The target is a bacterial lysozyme.

Target sequence: MGYGYLIPKNEWDIYKNGITKEIAEELFLRKVPRFQENVQSKIKVDINQNQFDALVLLCYNIGEGNFNSSSVLKLVNGGSAPVYGNNIDNAWLAWNKSQGKVMQGIIKRRKCELNVYHKGVYEKW

Starting binder sequence: MLSEKAEKVFEEALRDEIIRRALKAVAEALKKAREKGVSEEKVVEIFKEAVLALYQPFAASYGDSSLFEEFKKEFEKNPREVIRRILERLRQ

The two are predicted to dock like this:
Amino acid sequence: MGYGYLIPKNEWDIYKNGITKEIAEELFLRKVPRFQENVQSKIKVDINQNQFDALVLLCYNIGEGNFNSSSVLKLVNGGSAPVYGNNIDNAWLAWNKSQGKVMQGIIKRRKCELNVYHKGVYEKW
Amino acid sequence: MLSEKAEKVFEEALRDEIIRRALKAVAEALKKAREKGVSEEKVVEIFKEAVLALYQPFAASYGDSSLFEEFKKEFEKNPREVIRRILERLRQ
Repeated sequence: MGYGYLIPKNEWDIYKNGITKEIAEELFLRKVPRFQENVQSKIKVDINQNQFDALVLLCYNIGEGNFNSSSVLKLVNGGSAPVYGNNIDNAWLAWNKSQGKVMQGIIKRRKCELNVYHKGVYEKW
Repeated sequence: MLSEKAEKVFEEALRDEIIRRALKAVAEALKKAREKGVSEEKVVEIFKEAVLALYQPFAASYGDSSLFEEFKKEFEKNPREVIRRILERLRQ
């Protein structure tokens, strides 16, 4: 049950009524296997558990279609994304907008995901 | 042919300063690559990949998956015309 504290902080504010915390965690855990299966099916290289977890979080947040064609996935699989300097952080942090506008809350979420990816640090965001 | 919504969102992306700077840098690098003998076909493909990689998160931020897919299909169908439009907008 390593995913309970992976619920994004902005979604957590919606669920902060106390009685919904256990329900919110159960709903998240019901959805996770779908995104785990998608990420597992698209990764072509060996990665560790914290890298896998971070990719699942990104896939959950941006959607399977977006993840599957993303520069992030391409870089993980050893491909190139020159517009991002072949730097996975740049490709990851490009997912930072709502309706064409940069959103600081989304940037914070991407940075927390990258901490999981690089360091295995599972923080609330 | 892009839908009206897809056209508007693409034009908004070409007003984004980060996207504009990235595409200008790619265009300059590809101009130099052509001078060193890289084929026109390869230059077009590299520019297309750069544009799609930059545009995908922007288009996705509108919550409508058809926006990126329409643009991608149009780019694949008419790559030189899409590139011409982009380069024209970058000069403005």

All structures, and all judgments of whether an edit strengthens, weakens or preserves binding, are computed rather than measured.

## Variant 1: Ala60Leu

Ala60Leu, in the binder's third helix, is predicted to diminish binding greatly. In the starting design, which serves as the first baseline, the alanine methyl group rests against the target's Trp95. With leucine, the binder can no longer be placed reliably on the target. Both residues are hydrophobic, so the fit against this tryptophan probably depends on size.

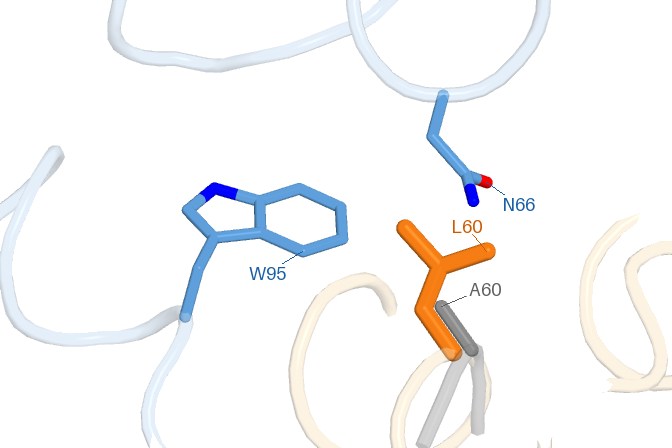
Ala60Leu laid onto the baseline pose, with the old side chain in gray, the new one in orange, and target residues Asn66 and Trp95 in blue. Only one of the repeated predictions is pictured each time, with dashes for its possible hydrogen bonds; some don't hold up in repeat predictions, and the text doesn't count them.

## Variant 2: Phe68Lys

With Phe68Lys in helix 4, the design is expected to be a much weaker binder. The phenylalanine only grazes the target's Ser69, yet its replacement leaves no dependable model of the complex. So marginal a contact hardly explains the loss; the ring may instead support the binder's own helical packing, a role poorly suited to charged lysine.

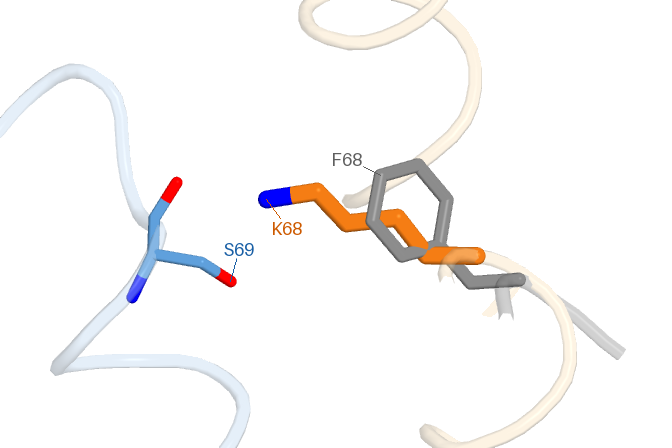
Phe68Lys superimposed on the baseline pose, beside the target's Ser69.

## Variant 3: Gln56Tyr

The helix 3 edit Gln56Tyr is predicted to diminish binding sharply. Glutamine hydrogen-bonds to the target's Ser69 and Asn66 backbone while lying against Trp95, whereas the tyrosine variant has no well-defined binding position. A rigid aromatic ring presumably cannot reproduce the amide's arrangement of hydrogen-bond donor and acceptor.

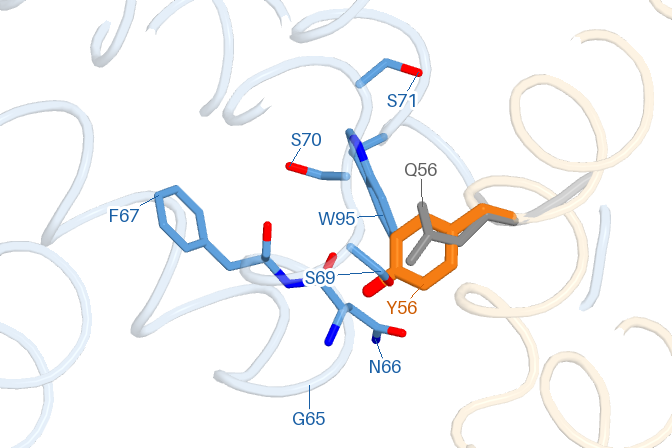
Gln56Tyr laid onto the baseline pose, among target residues including Asn66, Ser69 and Trp95.

## Variant 4: Glu7Gln/Arg21Thr

Together, Glu7Gln/Arg21Thr are predicted to boost binding, and both edits enter the baseline. The positions lie in binder helices 1 and 2, respectively, and neither has a steady contact with the target before or after. Each edit replaces a charged side chain with a neutral polar one, but the contacts do not explain the gain, and neither edit can be credited alone.

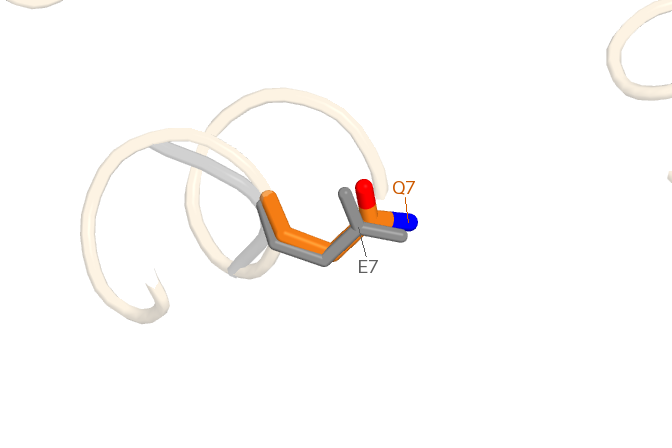
The Glu7Gln edit, with no target residue near enough to be drawn.

## Variant 5: Tyr62Arg

Tyr62Arg yields what is expected to be a far weaker binder. In the baseline, this helix 3 tyrosine lies against Gln99 and Gly100 in a target loop; with arginine, the binder's placement becomes uncertain. Glycine leaves the loop backbone accessible, and a flat ring probably covers that surface better than a flexible, charged chain.

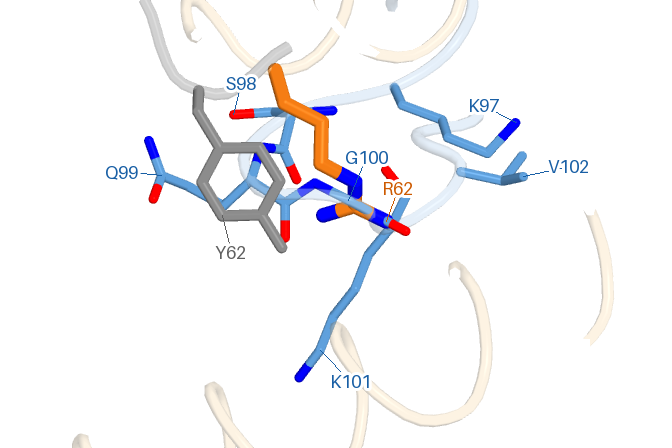
Tyr62Arg overlaid on the baseline pose, beside target residues Lys97 through Val102.

## Variant 6: Leu54His/Pro57Arg

The paired helix 3 edits Leu54His/Pro57Arg are predicted to diminish binding severely. The leucine normally meets the target's Val83 and Tyr84, and the proline its Ala94 and Trp95. No convincing complex emerges once both are replaced. Polar and charged groups are likely a poor match for these largely nonpolar surfaces, although the two effects cannot be separated here.

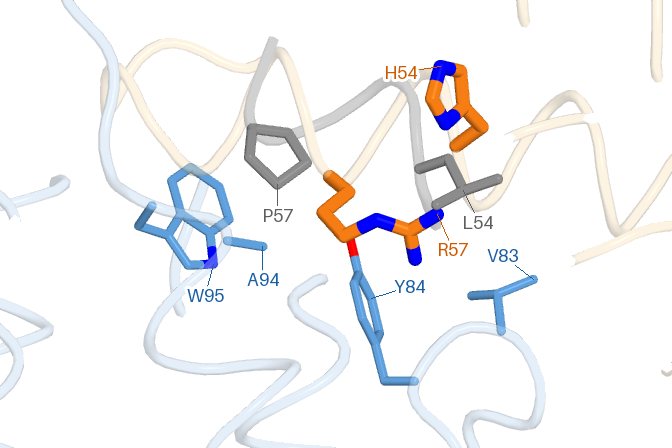
Leu54His/Pro57Arg laid onto the baseline pose, with target residues Val83, Tyr84, Ala94 and Trp95.

## Variant 7: Ala60Gln

The Ala60Gln variant is expected to be a much weaker binder than the baseline. Where alanine sits against the target's Trp95, glutamine leaves the binding arrangement unresolved. A polar replacement thus fares like the nonpolar leucine, which suggests that both exceed the room available beside the indole ring.

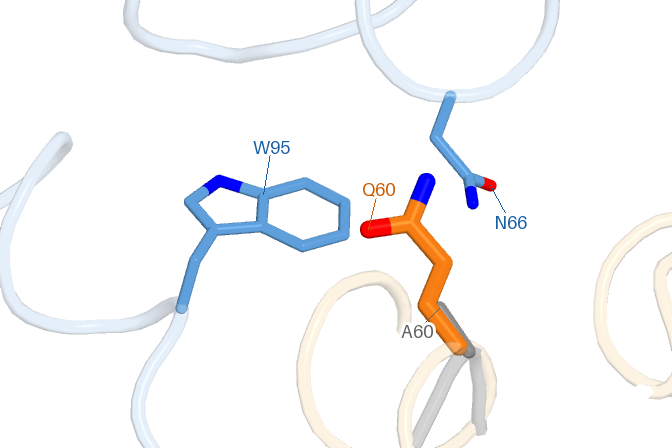
Ala60Gln superimposed on the baseline pose, near the target's Asn66 and Trp95.

## Variant 8: Val43Leu

Val43Leu is predicted to boost binding and is carried forward alongside Glu7Gln/Arg21Thr. Although the position belongs to binder helix 3, neither valine nor leucine makes a persistent contact with the target. The slightly larger side chain might improve packing within the binder, but the interface contacts offer no explanation.

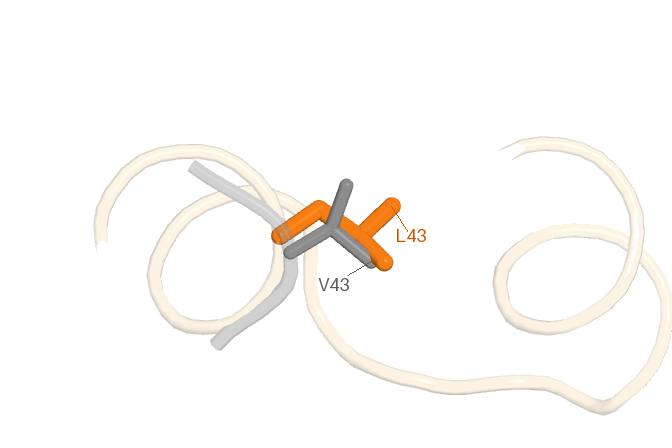
Val43Leu, with no target residue close enough to appear.

## Variant 9: Ala50Ile/Ala53Ser

Combining Ala50Ile/Ala53Ser in helix 3 is predicted to diminish binding greatly. Isoleucine packs against the target's Val83, which the original alanine only brushes, and serine keeps the backbone hydrogen bond from binder position 53 to the target's Tyr84. However, the binder's Leu54 loses its packing against Tyr84. Added bulk at either edited position may disturb this neighbor, so that a contact gained in one place costs another nearby.

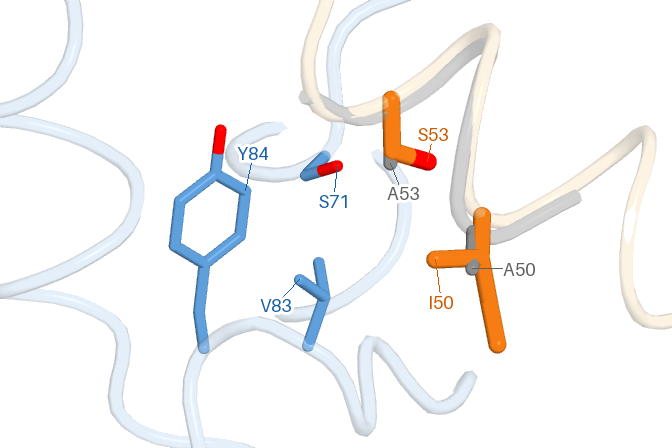
Ala50Ile/Ala53Ser with target residues Ser71, Val83 and Tyr84.

## Variant 10: Glu74Phe

A design carrying Glu74Phe in helix 4 is expected to be a weaker binder. Neither side chain engages the target consistently, so the contacts leave this result unexplained. One possibility is that an aromatic ring suits this part of the binder less well than a readily solvated carboxylate.

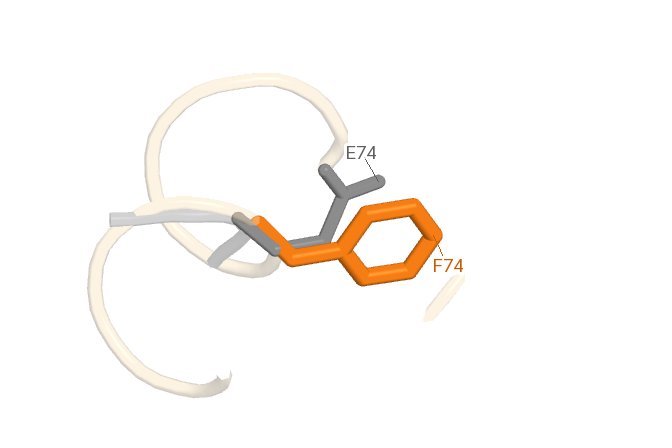
Glu74Phe, with no target residue within drawing range.

## Variant 11: Pro57Leu

On its own, Pro57Leu is predicted to diminish binding sharply. Proline nestles against the target's Ala94 and Trp95, whereas the leucine variant cannot be positioned with confidence. Nonpolar character alone therefore seems insufficient. The compact ring may fit this surface particularly well, or its backbone constraint may shape binder helix 3 to suit the target.

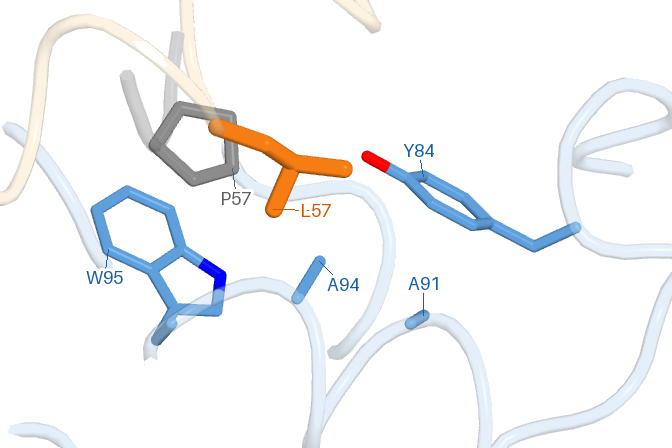
Pro57Leu overlaid on the baseline pose, with target residues Tyr84, Ala91, Ala94 and Trp95.

## Variant 12: Gln56Glu

With Gln56Glu, the design is expected to be a far weaker binder. Glutamate still hydrogen-bonds to the target's Ser69 and packs against Ser69 and Trp95, but the bond to the Asn66 backbone disappears. It has nearly the shape of glutamine, yet carries a charge and lacks the amide's donor group. Taken with the tyrosine variant, this points to a need for the amide itself.

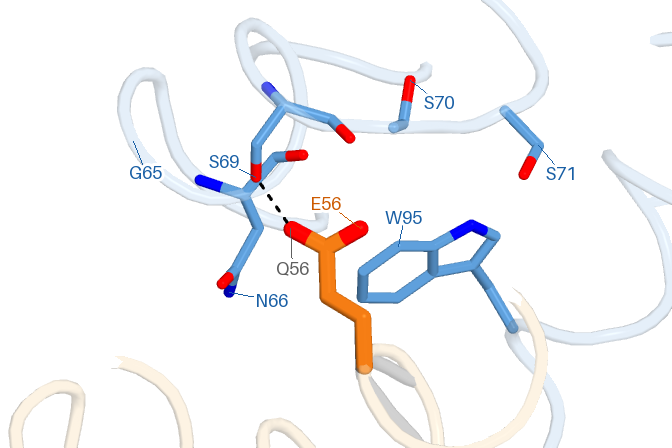
Gln56Glu among target residues including Asn66, Ser69 and Trp95.

## Variant 13: Ala60Gly

Ala60Gly is predicted to diminish binding greatly. Packing against the target's Trp95 gives way to glancing contact with Asn66 and Trp95, and the binder shifts. Glycine removes the methyl group and also tends to destabilize helices. Since leucine and glutamine fare poorly too, alanine appears to fill this space without crowding it.

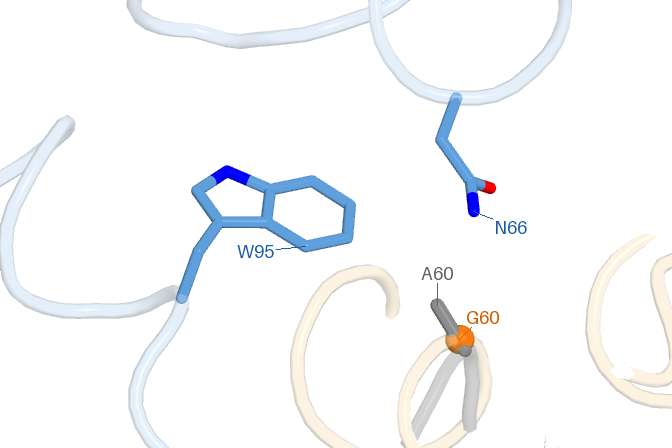
Ala60Gly beside the target's Asn66 and Trp95.

## Variant 14: Ser61Val

The Ser61Val variant is expected to be a much weaker binder. This helix 3 serine fits against the target's Lys97 and Ser98, shares a backbone-to-backbone hydrogen bond with Gln99, and also bonds to the Gly100 backbone. With valine, no trustworthy binding arrangement is found. Its branched side chain, which lacks a hydroxyl, probably cannot match serine's close, polar fit to the loop.

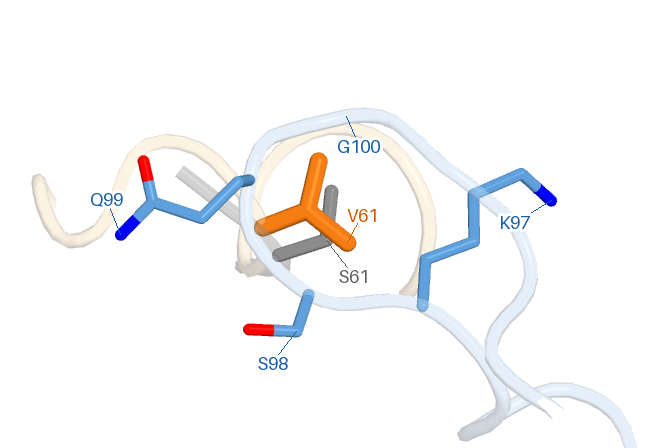
Ser61Val with target residues Lys97, Ser98, Gln99 and Gly100.

## Variant 15: Ala53Lys/Leu54Asn

The adjacent edits Ala53Lys/Leu54Asn are predicted to diminish binding severely. In the baseline, the alanine makes a backbone hydrogen bond to the target's Tyr84, and the leucine covers Val83 and Tyr84; the variant has no clear placement. Lysine may crowd the site, or asparagine may offer too little nonpolar surface, but neither effect is isolated.

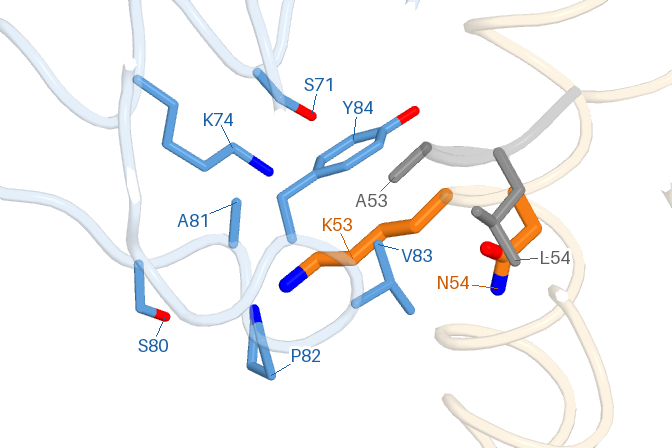
Ala53Lys/Leu54Asn laid onto the baseline pose, near target residues including Lys74, Val83 and Tyr84.

## Variant 16: Phe58Glu/Ser61His

Phe58Glu/Ser61His gives what is expected to be a far weaker binder. The helix 3 phenylalanine originally rests on the target's Lys97 and Gly100, in the loop that the serine also holds. The variant is modelled in a different pose, with glutamate just reaching the target's Ile19 and histidine packing against and hydrogen-bonding to its Glu22. These new contacts apparently do not make up for leaving the loop, and either edit could be responsible.

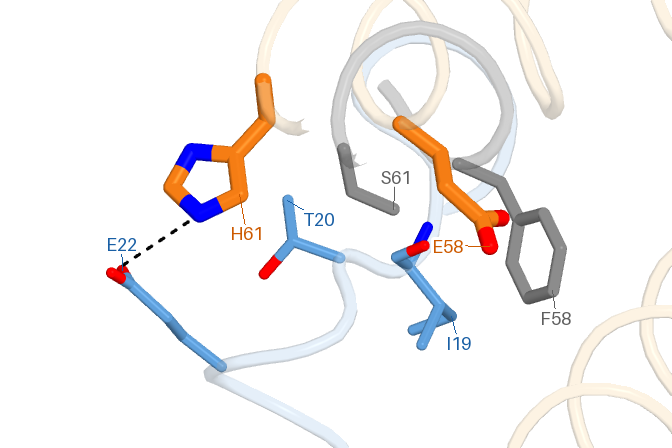
Phe58Glu/Ser61His with the baseline binder laid onto the variant's pose, beside target residues Ile19, Thr20 and Glu22.

## Variant 17: Val38Ala

With Val38Ala, the design is expected to be a stronger binder, and the edit joins the baseline. The residue lies in a binder loop and has no lasting contact with the target in either form. Removing a branched side chain may ease the loop's conformation, though the contacts themselves do not account for the improvement.

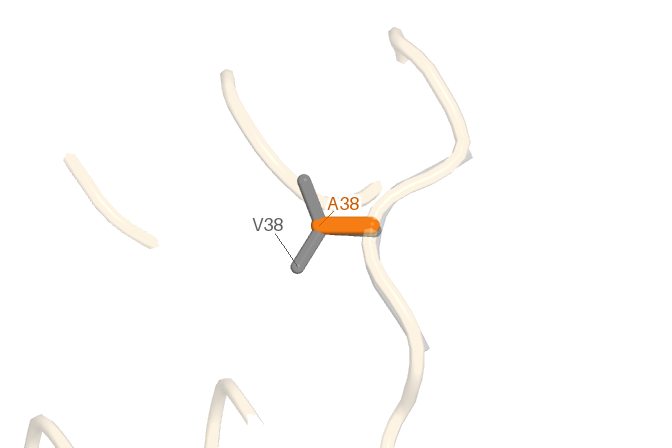
Val38Ala, with no target residue near enough to be shown.

## Variant 18: Ser61Gln

Ser61Gln is predicted to diminish binding greatly. Glutamine preserves the hydrogen bonds to the target's Gln99 and Gly100 and the packing against Lys97, but loses contact with Ser98. The binder also shifts, and its Phe58 no longer rests on the target's Gly100. As with valine, the likely difficulty is fit: a larger residue seems to disturb the surrounding packing even when the hydrogen bonds survive.

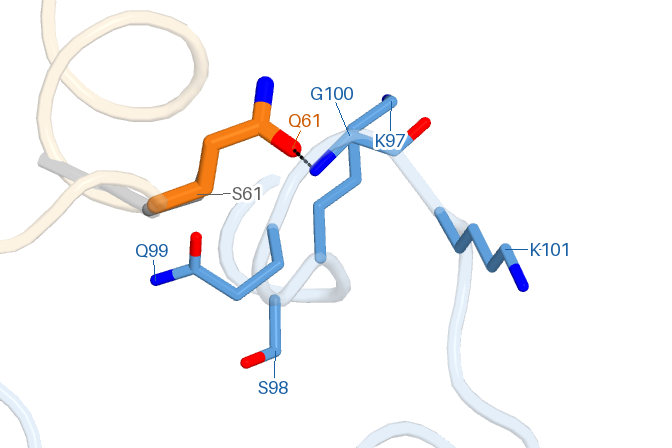
Ser61Gln beside target residues Lys97 through Lys101.

## The final design and its interface

Final binder sequence: MLSEKAQKVFEEALRDEIIRTALKAVAEALKKAREKGASEEKLVEIFKEAVLALYQPFAASYGDSSLFEEFKKEFEKNPREVIRRILERLRQ

The best design carries Glu7Gln/Arg21Thr/Val38Ala/Val43Leu and is expected to be a much stronger binder than the starting design, although none of these residues contacts the target steadily. Its confidently modelled interface retains the original contacts and adds a hydrogen bond from the binder's Tyr62 to the target's Gln99 backbone, which cannot be traced to a particular edit.

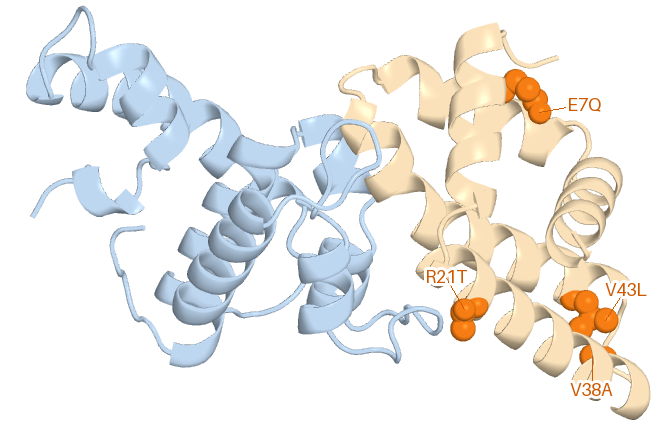
The whole final complex, with the target in pale blue, the binder in pale orange, and the side chains changed by Glu7Gln/Arg21Thr/Val38Ala/Val43Leu as orange spheres.

The predictions favor an interface carried by binder helix 3. Around the target's Trp95, they call for the amide of binder Gln56, which also bonds to the target's Asn66 and Ser69, together with the compact ring of binder Pro57 and the methyl group of binder Ala60. The target loop from Lys97 to Gly100 is best matched by the binder's small, polar Ser61 and aromatic Tyr62, probably aided by Phe58. Near the target's Val83 and Tyr84, small residues at binder positions 50 and 53 and a nonpolar Leu54 appear preferable, although these positions, like 58, are tested only in paired edits.

The predictions argue against adding bulk or charge along this face, trimming binder Ala60 to glycine, or introducing Phe68Lys or Glu74Phe in helix 4. They favor keeping the contacting residues intact and making modest changes elsewhere in the binder.